Side-chain changes in a minibinder against a Thermococcus 4Fe-4S ferredoxin

The target was a 4Fe-4S ferredoxin from Thermococcus, an iron-sulfur binding protein, and the sequence used may represent one domain of it.

Target sequence: MDIKALKSSIWGREGISVLEVEKCIGCGLCAEACPFNAITIVNDSTRRITFEPEKCGSCGFECNEACPLGAIRGIPDGMTLTFEFARCRACGRKLPYTVKEAEYMASKLREAGEDDTLVYLCDDCKRKRIFDVARSYEAYVR

Starting binder, 77 residues: NRYRELFEEIMKYDSPREAFLFGEKLLRRNLSPEERRRLEEFNKEFLKRILRGIMEMSKEETKRILREVGAKYFGLN

Backbone model:
């Protein structure tokens, strides 16, 4: 399928499903999978994922295969999705995942019967929690 | 075996976040009920391990944890 035919089919969506924006958690695996760089990510104060279907070429729909939520069902509309990063609840530091990624991971911990609050702590605050427990134990066993 | 193939695909990812999310993506494949159950347990244990530890861990530490969890839930040595 050539680029011009692909661009024309975007408006018609022939044989290809669309992006289900509500399912996207902003993980960016689709961008890493695309062999034509038709999906790009910018990470600064937010994560922005840009879909440029005019750059699509002949491929195996690697973006479809990479999406953990099944949000990409065909050639997406040209758009940019913006995601806020999660923040450490103890110190406010930006975490290396979006709010929606955090919520997804938190739900998986809850399904496993685990404490989901760890999703919302940065590594330094996790270390501090461990250090404070160790100091309390040492004081106790004296 | 099928678990080794799935595990090797997950092992291609260098960061714990990407590895976990790819494991979740694999649940969308046509899997037998037992394959799905084992992958679900693998994913949950891996998530627990990386979040109880350091999320920005090295590639090497990520692979070590993946191998430990794979041994338990996929029967891999």
């Amino acid at each position: 399928m050539d680029i011009k035919a692909l661009k024309s089919s975007i408006w018609g969506r022939e044989g290809i499903s669309v992006l289900e924006v509500e399912k996207c958690i902003g993980c960016g695996l689709c961008a890493e999978a695309c062999p034509f760089n038709a999906i790009t990510i910018v990470n600064d104060s937010t994560r922005r994922i840009t879909f440029e279907p005019e750059k699509c070429g002949s491929c195996g729909f690697e973006c479809n295969e990479a999406c953990p939520l099944g949000a990409i069902r065909g050639i997406p509309d040209g758009m940019t999705l913006t995601f806020e990063f999660a923040r450490c609840r103890a110190c406010g530091r930006k975490l290396p995942y979006t709010v929606k990624e955090a919520e997804y991971m938190a739900s998986k911990l809850r399904e496993a019967g685990e404490d989901d609050t760890l999703v919302y702590l940065c590594d330094d605050c996790k270390r501090k929690r461990i250090f404070d427990v160790a100091r309390s134990y040492e004081a106790y066993v004296r | 075996n099928r678990y080794r193939e799935l595990f090797e695909e997950i092992m291609k990812y260098d960061s714990p976040r990407e590895a976990f999310l790819f494991g979740e993506k694999l649940l969308r494949r046509n899997l037998s009920p037992e394959e799905r159950r084992r992958l679900e347990e693998f994913n949950k244990e891996f998530l627990k391990r990386i979040l109880r530890g350091i999320m920005e861990m090295s590639k090497e530490e990520t692979k070590r944890i993946l191998r430990e969890v794979g041994a338990k839930y996929f029967g891999l040595n």

The site on the target included a patch around C27, L29, A66 and P68, a helical face bearing E101, Y104, M105, K108 and L109, and a region around Y97, L118, V119 and D123. The binder met it mainly with its second and third helices and the loop after them. All structures and binding effects described here were predicted, and none was measured. Each round was compared with the template, meaning the best design up to that point.

In round 1, K25A gave a large predicted gain and became the template. The lysine, on binder helix 2, had formed a salt bridge and a backbone hydrogen bond with target E65 while lying against A66, C67 and P68. Alanine kept only A66 and P68, but binder Y13, L21 and F22 gained contacts with target L29, P68 and A66, respectively. The small side chain probably let the helix settle closer, outweighing the lost salt bridge.

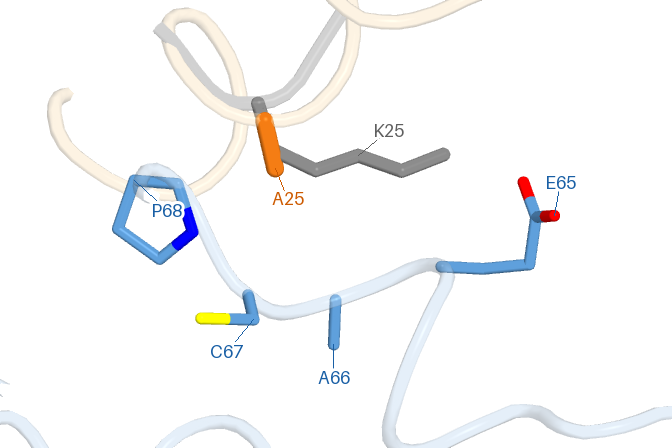
K25A beside target E65, A66, C67 and P68, with the old side chain in gray, the new one in orange and target residues in blue. In every panel, a dashed line is a polar contact in that particular model; the text counts only contacts that most of the models share.

Round 2 combined L21F and K44I, which were predicted to boost binding, and both were carried forward. On helix 2, leucine had touched target P68, E101 and Y104, and phenylalanine added I25, C27, L29 and M105. On helix 3, isoleucine kept target A112 and added K108. The ring plausibly filled a largely nonpolar space more completely, although neither change was tested alone.

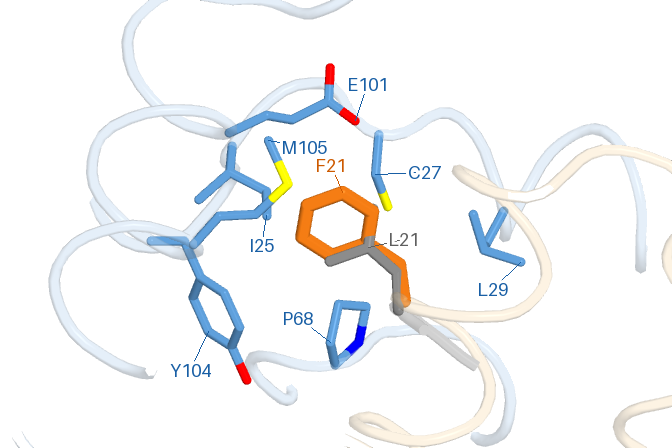
L21F among target I25, C27, L29, P68, E101, Y104 and M105.

Round 3, R28L, left predicted binding about the same, and the template was kept. Arginine had hydrogen-bonded to target N64 and the backbone of C67, whereas leucine simply rested against P68 and L69. Those bonds may have been worth little, or the nonpolar contact may have replaced them.

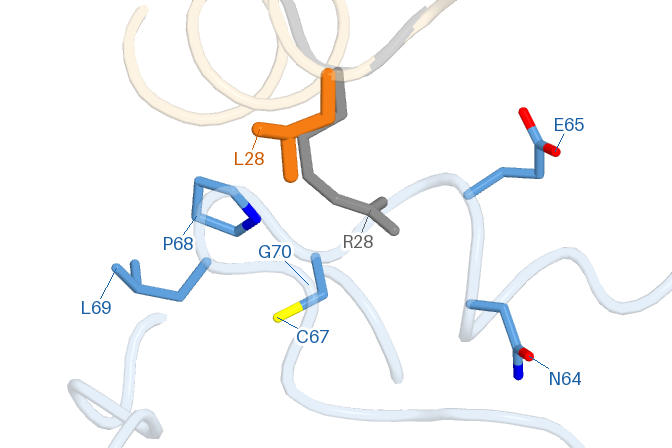
R28L near target N64, C67, P68, L69 and G70.

In round 4, E24D and E56D together had a neutral predicted effect and were not adopted. The shorter aspartate at binder position 24 retained the hydrogen bond to target Y104 and the salt bridge to K108, losing only its packing against K108. At loop position 56, either acid made just marginal contact.

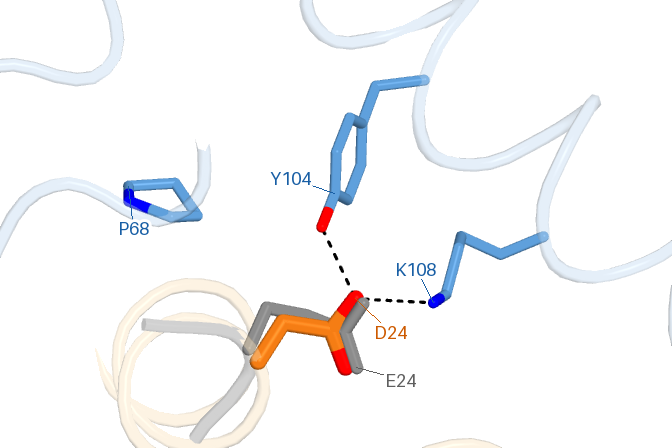
E24D with target P68, Y104 and K108.

Round 5 introduced F22Y, A25L and L51W, and the result was a large predicted loss. Tyrosine gave up the phenylalanine's close fit against target L29 and A66. Leucine at position 25 added target C67, but binder F21 lost L29 and P68, suggesting that helix 2 had been displaced. Tryptophan on helix 3 reached target Y97, M105 and L109 but lost the backbone hydrogen bond to K126. The three contributions could not be separated.

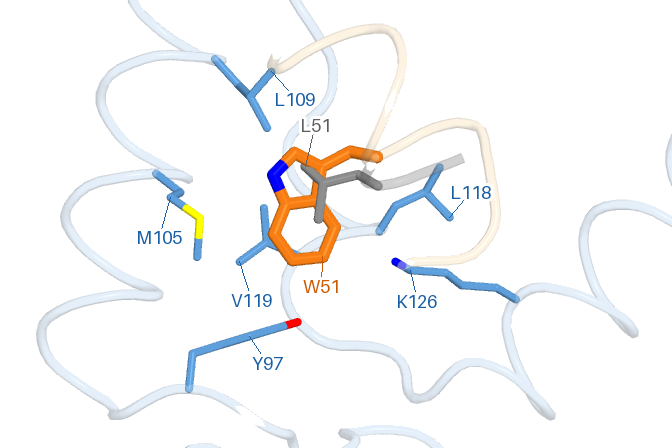
L51W among target Y97, M105, L109, L118, V119 and K126.

F20P and L51F, in round 6, were predicted to destabilize the complex greatly. Binder F20 had lain against target Y104 and M105, and proline kept only M105. Phenylalanine at position 51 added target Y97, M105 and L109, while binder F22, I54 and M55 each lost contact elsewhere. Proline lacks the amide hydrogen used in helical hydrogen bonding, so distortion of helix 2 was a likely cause.

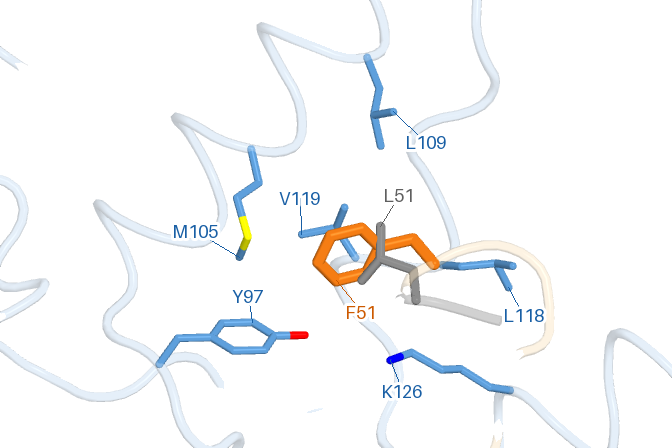
L51F among target Y97, M105, L109, L118, V119 and K126.

Round 7 tested E18F, which was level with the template by the score and was not retained. Glutamate had touched target L29 near the like-charged E32, and phenylalanine contacted G28, L29 and E32. The contacts did not explain why relieving that apparent repulsion brought no benefit.

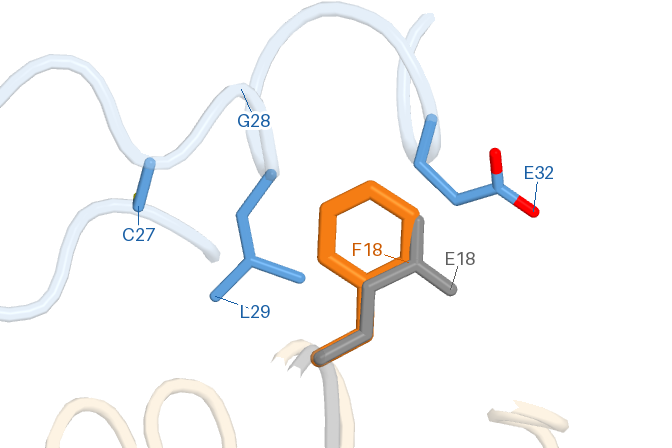
E18F beside target C27, G28, L29 and E32.

In round 8, L51I produced no appreciable predicted change, so leucine stayed. Isoleucine preserved the contacts with target L118 and V119 and the backbone hydrogen bond to K126, and added L109. This nonpolar patch seemed to accept either isomer.

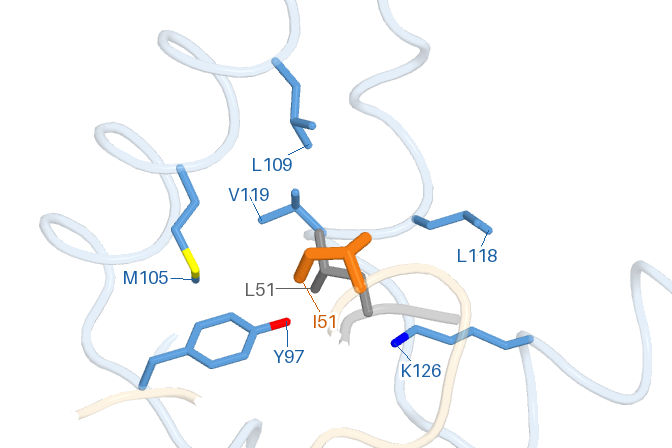
L51I with target L109, L118, V119 and K126.

Round 9 paired Y13R with G53E, and the predicted effect was negative. The tyrosine, in a binder loop, had covered target L29 and E32, whereas arginine only grazed E32 despite its opposite charge. Glutamate at the end of helix 3 sat at the edge of target D123. Either the lost aromatic packing or an acid near D123 could have been responsible.

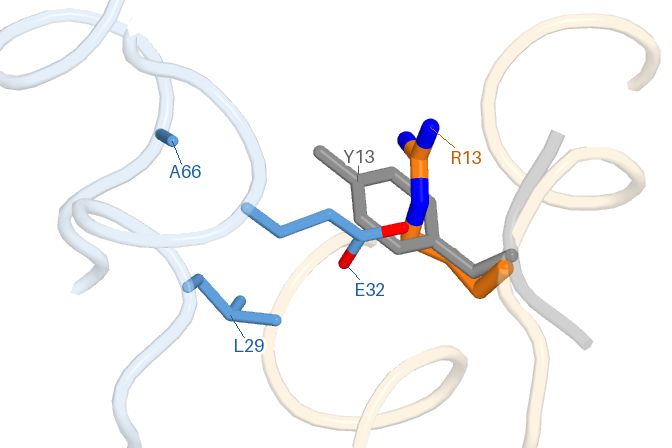
Y13R near target L29, E32 and A66.

With I44K and L51A in round 10, predicted binding was essentially unchanged, and the template stood. Lysine kept target A112 but lost K108. Alanine exchanged target L118 and V119 for L109 and preserved the backbone bond to K126. New contacts, including a salt bridge from binder R52 to target E114, may have compensated. The tolerated return to lysine hinted that F21 had mattered more in round 2.

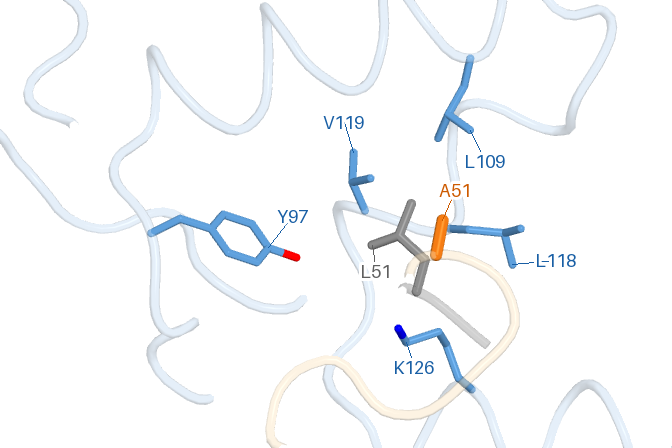
L51A with target Y97, L109, L118, V119 and K126.

The round 11 variant, carrying F22N, E24D and E56V, was inferior by the score. Asparagine scarcely reached target L29 and lost A66, both of which phenylalanine had covered. Aspartate kept its polar links to target Y104 and K108, as in round 4, and binder position 56 remained peripheral. Loss of the ring at position 22 was therefore the likeliest explanation.

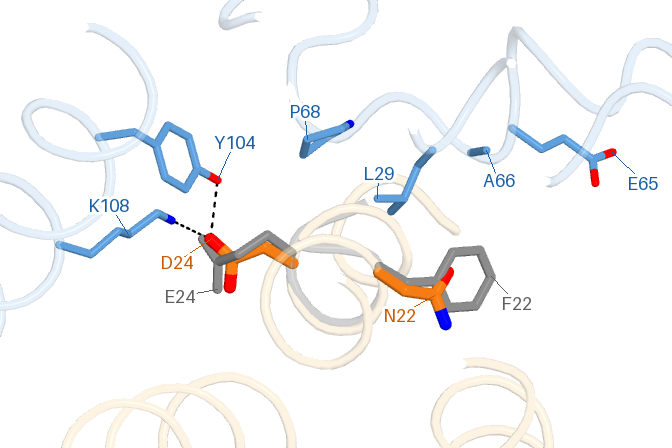
E24D and F22N with target L29, A66, Y104 and K108.

Round 12 brought F22E, A25L and E56A, which were predicted to diminish binding. Glutamate lost the packing against target L29 and A66, and alanine at position 56 only brushed D123. Leucine touched target A66 and P68 as alanine had, yet binder F21 lost P68 and M105. As in round 5, added polarity at position 22 and bulk at position 25 were both plausible causes.

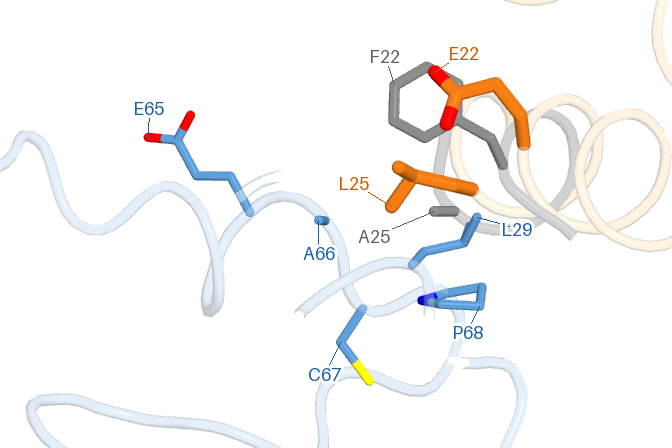
A25L and F22E near target L29, A66, C67 and P68.

In round 13, R17A alone gave a predicted loss. Arginine on helix 2 had formed a salt bridge with target E101, hydrogen-bonded to the backbone of C27 and lain against Y97. Alanine made no stable contact. Those interactions apparently outweighed any repulsion from the nearby target R47.

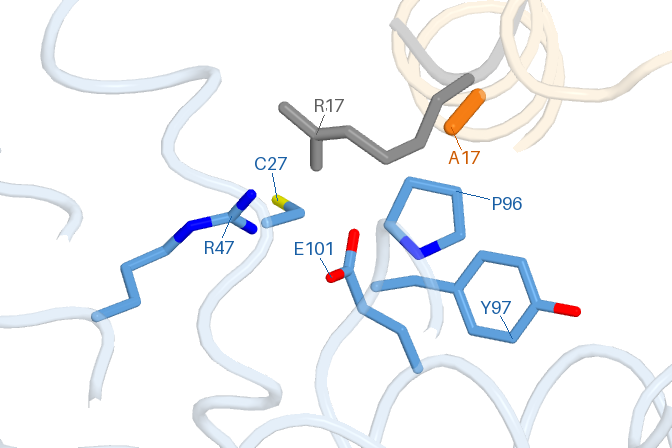
R17A with target C27, R47, P96, Y97 and E101.

Round 14, R28M, was predicted to be neutral and was not kept. Methionine lost the hydrogen bonds to target N64 and C67 and only skimmed the loop from C67 to G70. Together with round 3, this suggested that binder position 28 contributed little.

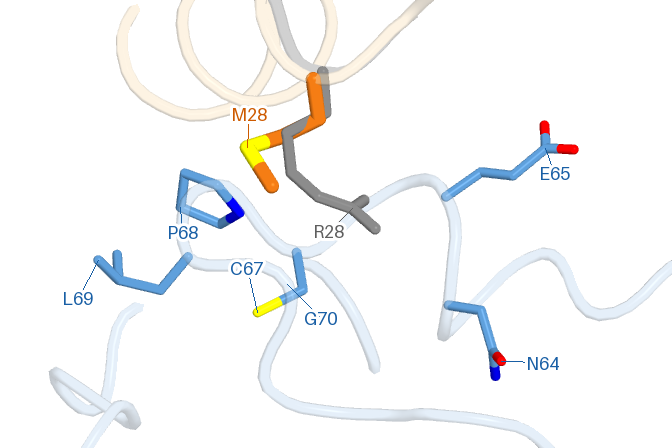
R28M near target N64, C67, P68, L69 and G70.

Round 15 combined R17F, L51F and I54H, which were predicted to stabilize the complex, and the variant became the template. Binder F17 traded the arginine's polar bonds for packing against target P96, Y97 and M105, and removed a positive charge near target R47. Binder F51 added target Y97, M105 and L109 while keeping L118, V119 and the backbone bond to K126. Histidine touched target D123 as isoleucine had. The two phenyl rings may have jointly buried the surface around target Y97 and M105, but no single change could be credited.

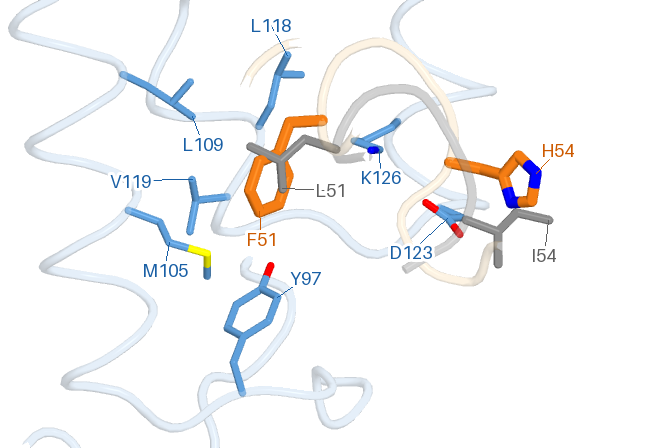
L51F and I54H with target Y97, M105, L109, L118, V119 and D123.

F17S and L47D followed in round 16, with a strongly negative predicted effect. Serine lost all the ring's contacts with target P96, Y97 and M105. Aspartate on helix 3 kept target L109 but lost M105, and neighboring binder I44 lost K108 and L109. Removing hydrophobic packing and placing a charge against a nonpolar surface were probably both costly.

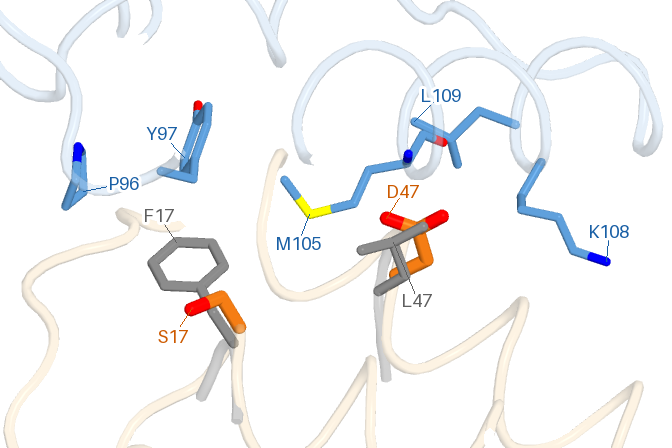
L47D and F17S with target P96, Y97, M105, K108 and L109.

In round 17, F17R, F20M and F21Y were together predicted to diminish binding. Arginine regained the salt bridge to target E101 but lost P96 and M105. Methionine lost target Y104, and tyrosine gained a hydrogen bond to E101 while losing M105. The new polar bonds seemingly did not repay the reduced packing, though the changes were not isolated.

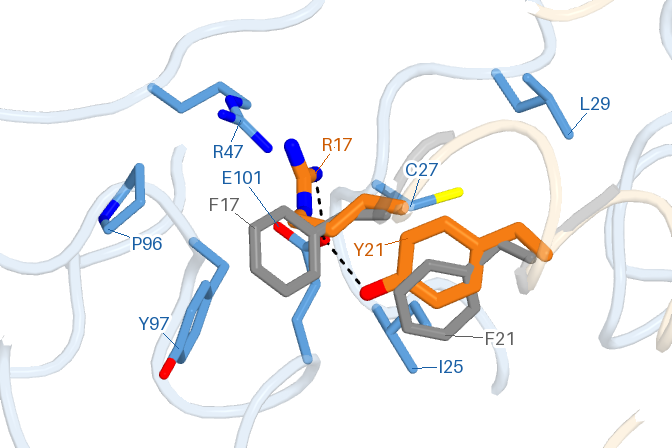
F21Y and F17R with target I25, C27, R47, P96, Y97 and E101.

Round 18, E24R, gave neither a predicted gain nor a loss, and glutamate was retained. Arginine still hydrogen-bonded to target Y104 and added packing against P68 and K108, but the salt bridge to K108 became a like-charge pairing. That bridge thus appeared dispensable.

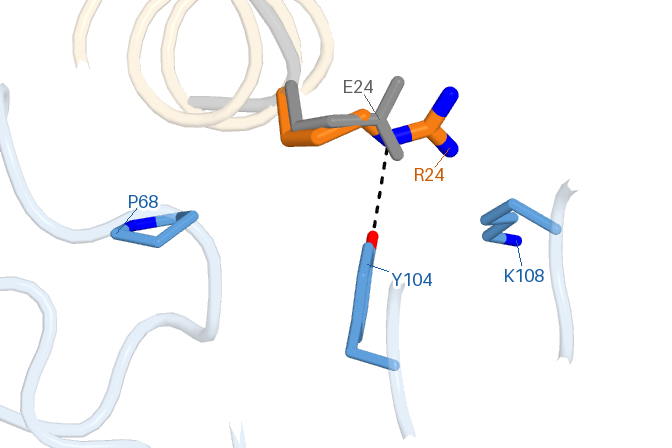
E24R with target P68, Y104 and K108.

The best design overall was the round 15 template, which carried K25A, L21F, K44I, R17F, L51F and I54H. It was far superior to the start by the score, and its interface was predicted with confidence.

Final sequence: NRYRELFEEIMKYDSPFEAFFFGEALLRRNLSPEERRRLEEFNIEFLKRIFRGHMEMSKEETKRILREVGAKYFGLN

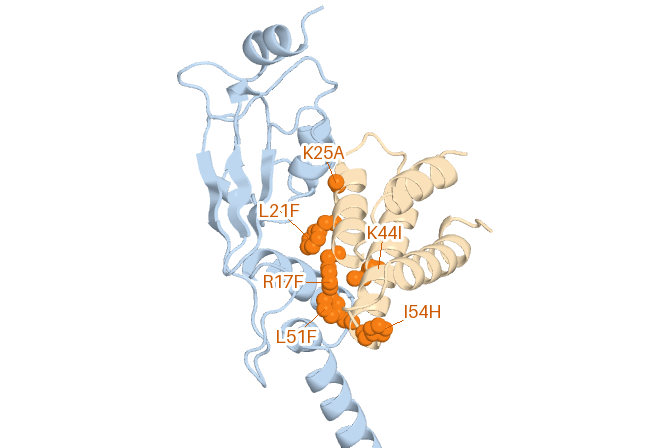
The final complex, with the target in pale blue, the binder in pale orange and side chains that differ from the start as orange spheres.

Overall, the predictions favored a binder with a closely seated, aromatic face on helix 2. The clearest single preference was for alanine at binder position 25, against target A66 and P68. Position 17 needed a side chain large enough to reach target Y97, with phenylalanine in the best design. Evidence from combined changes also favored phenylalanine at position 20 against target Y104 and M105, at 21 between C27, P68 and Y104, and at 22 against L29 and A66, along with tyrosine at 13 over L29. On helix 3, binder L47 and F51 covered target M105 and L109, although position 51 had also tolerated smaller nonpolar residues. Binder positions 18, 24 and 28 were permissive, and 44 and 56 appeared so. The predictions disfavored long side chains at 25 and very small ones at 17 and, less certainly because these came with other changes, polar replacements at 21 and 22, proline at 20 and an acid at 47.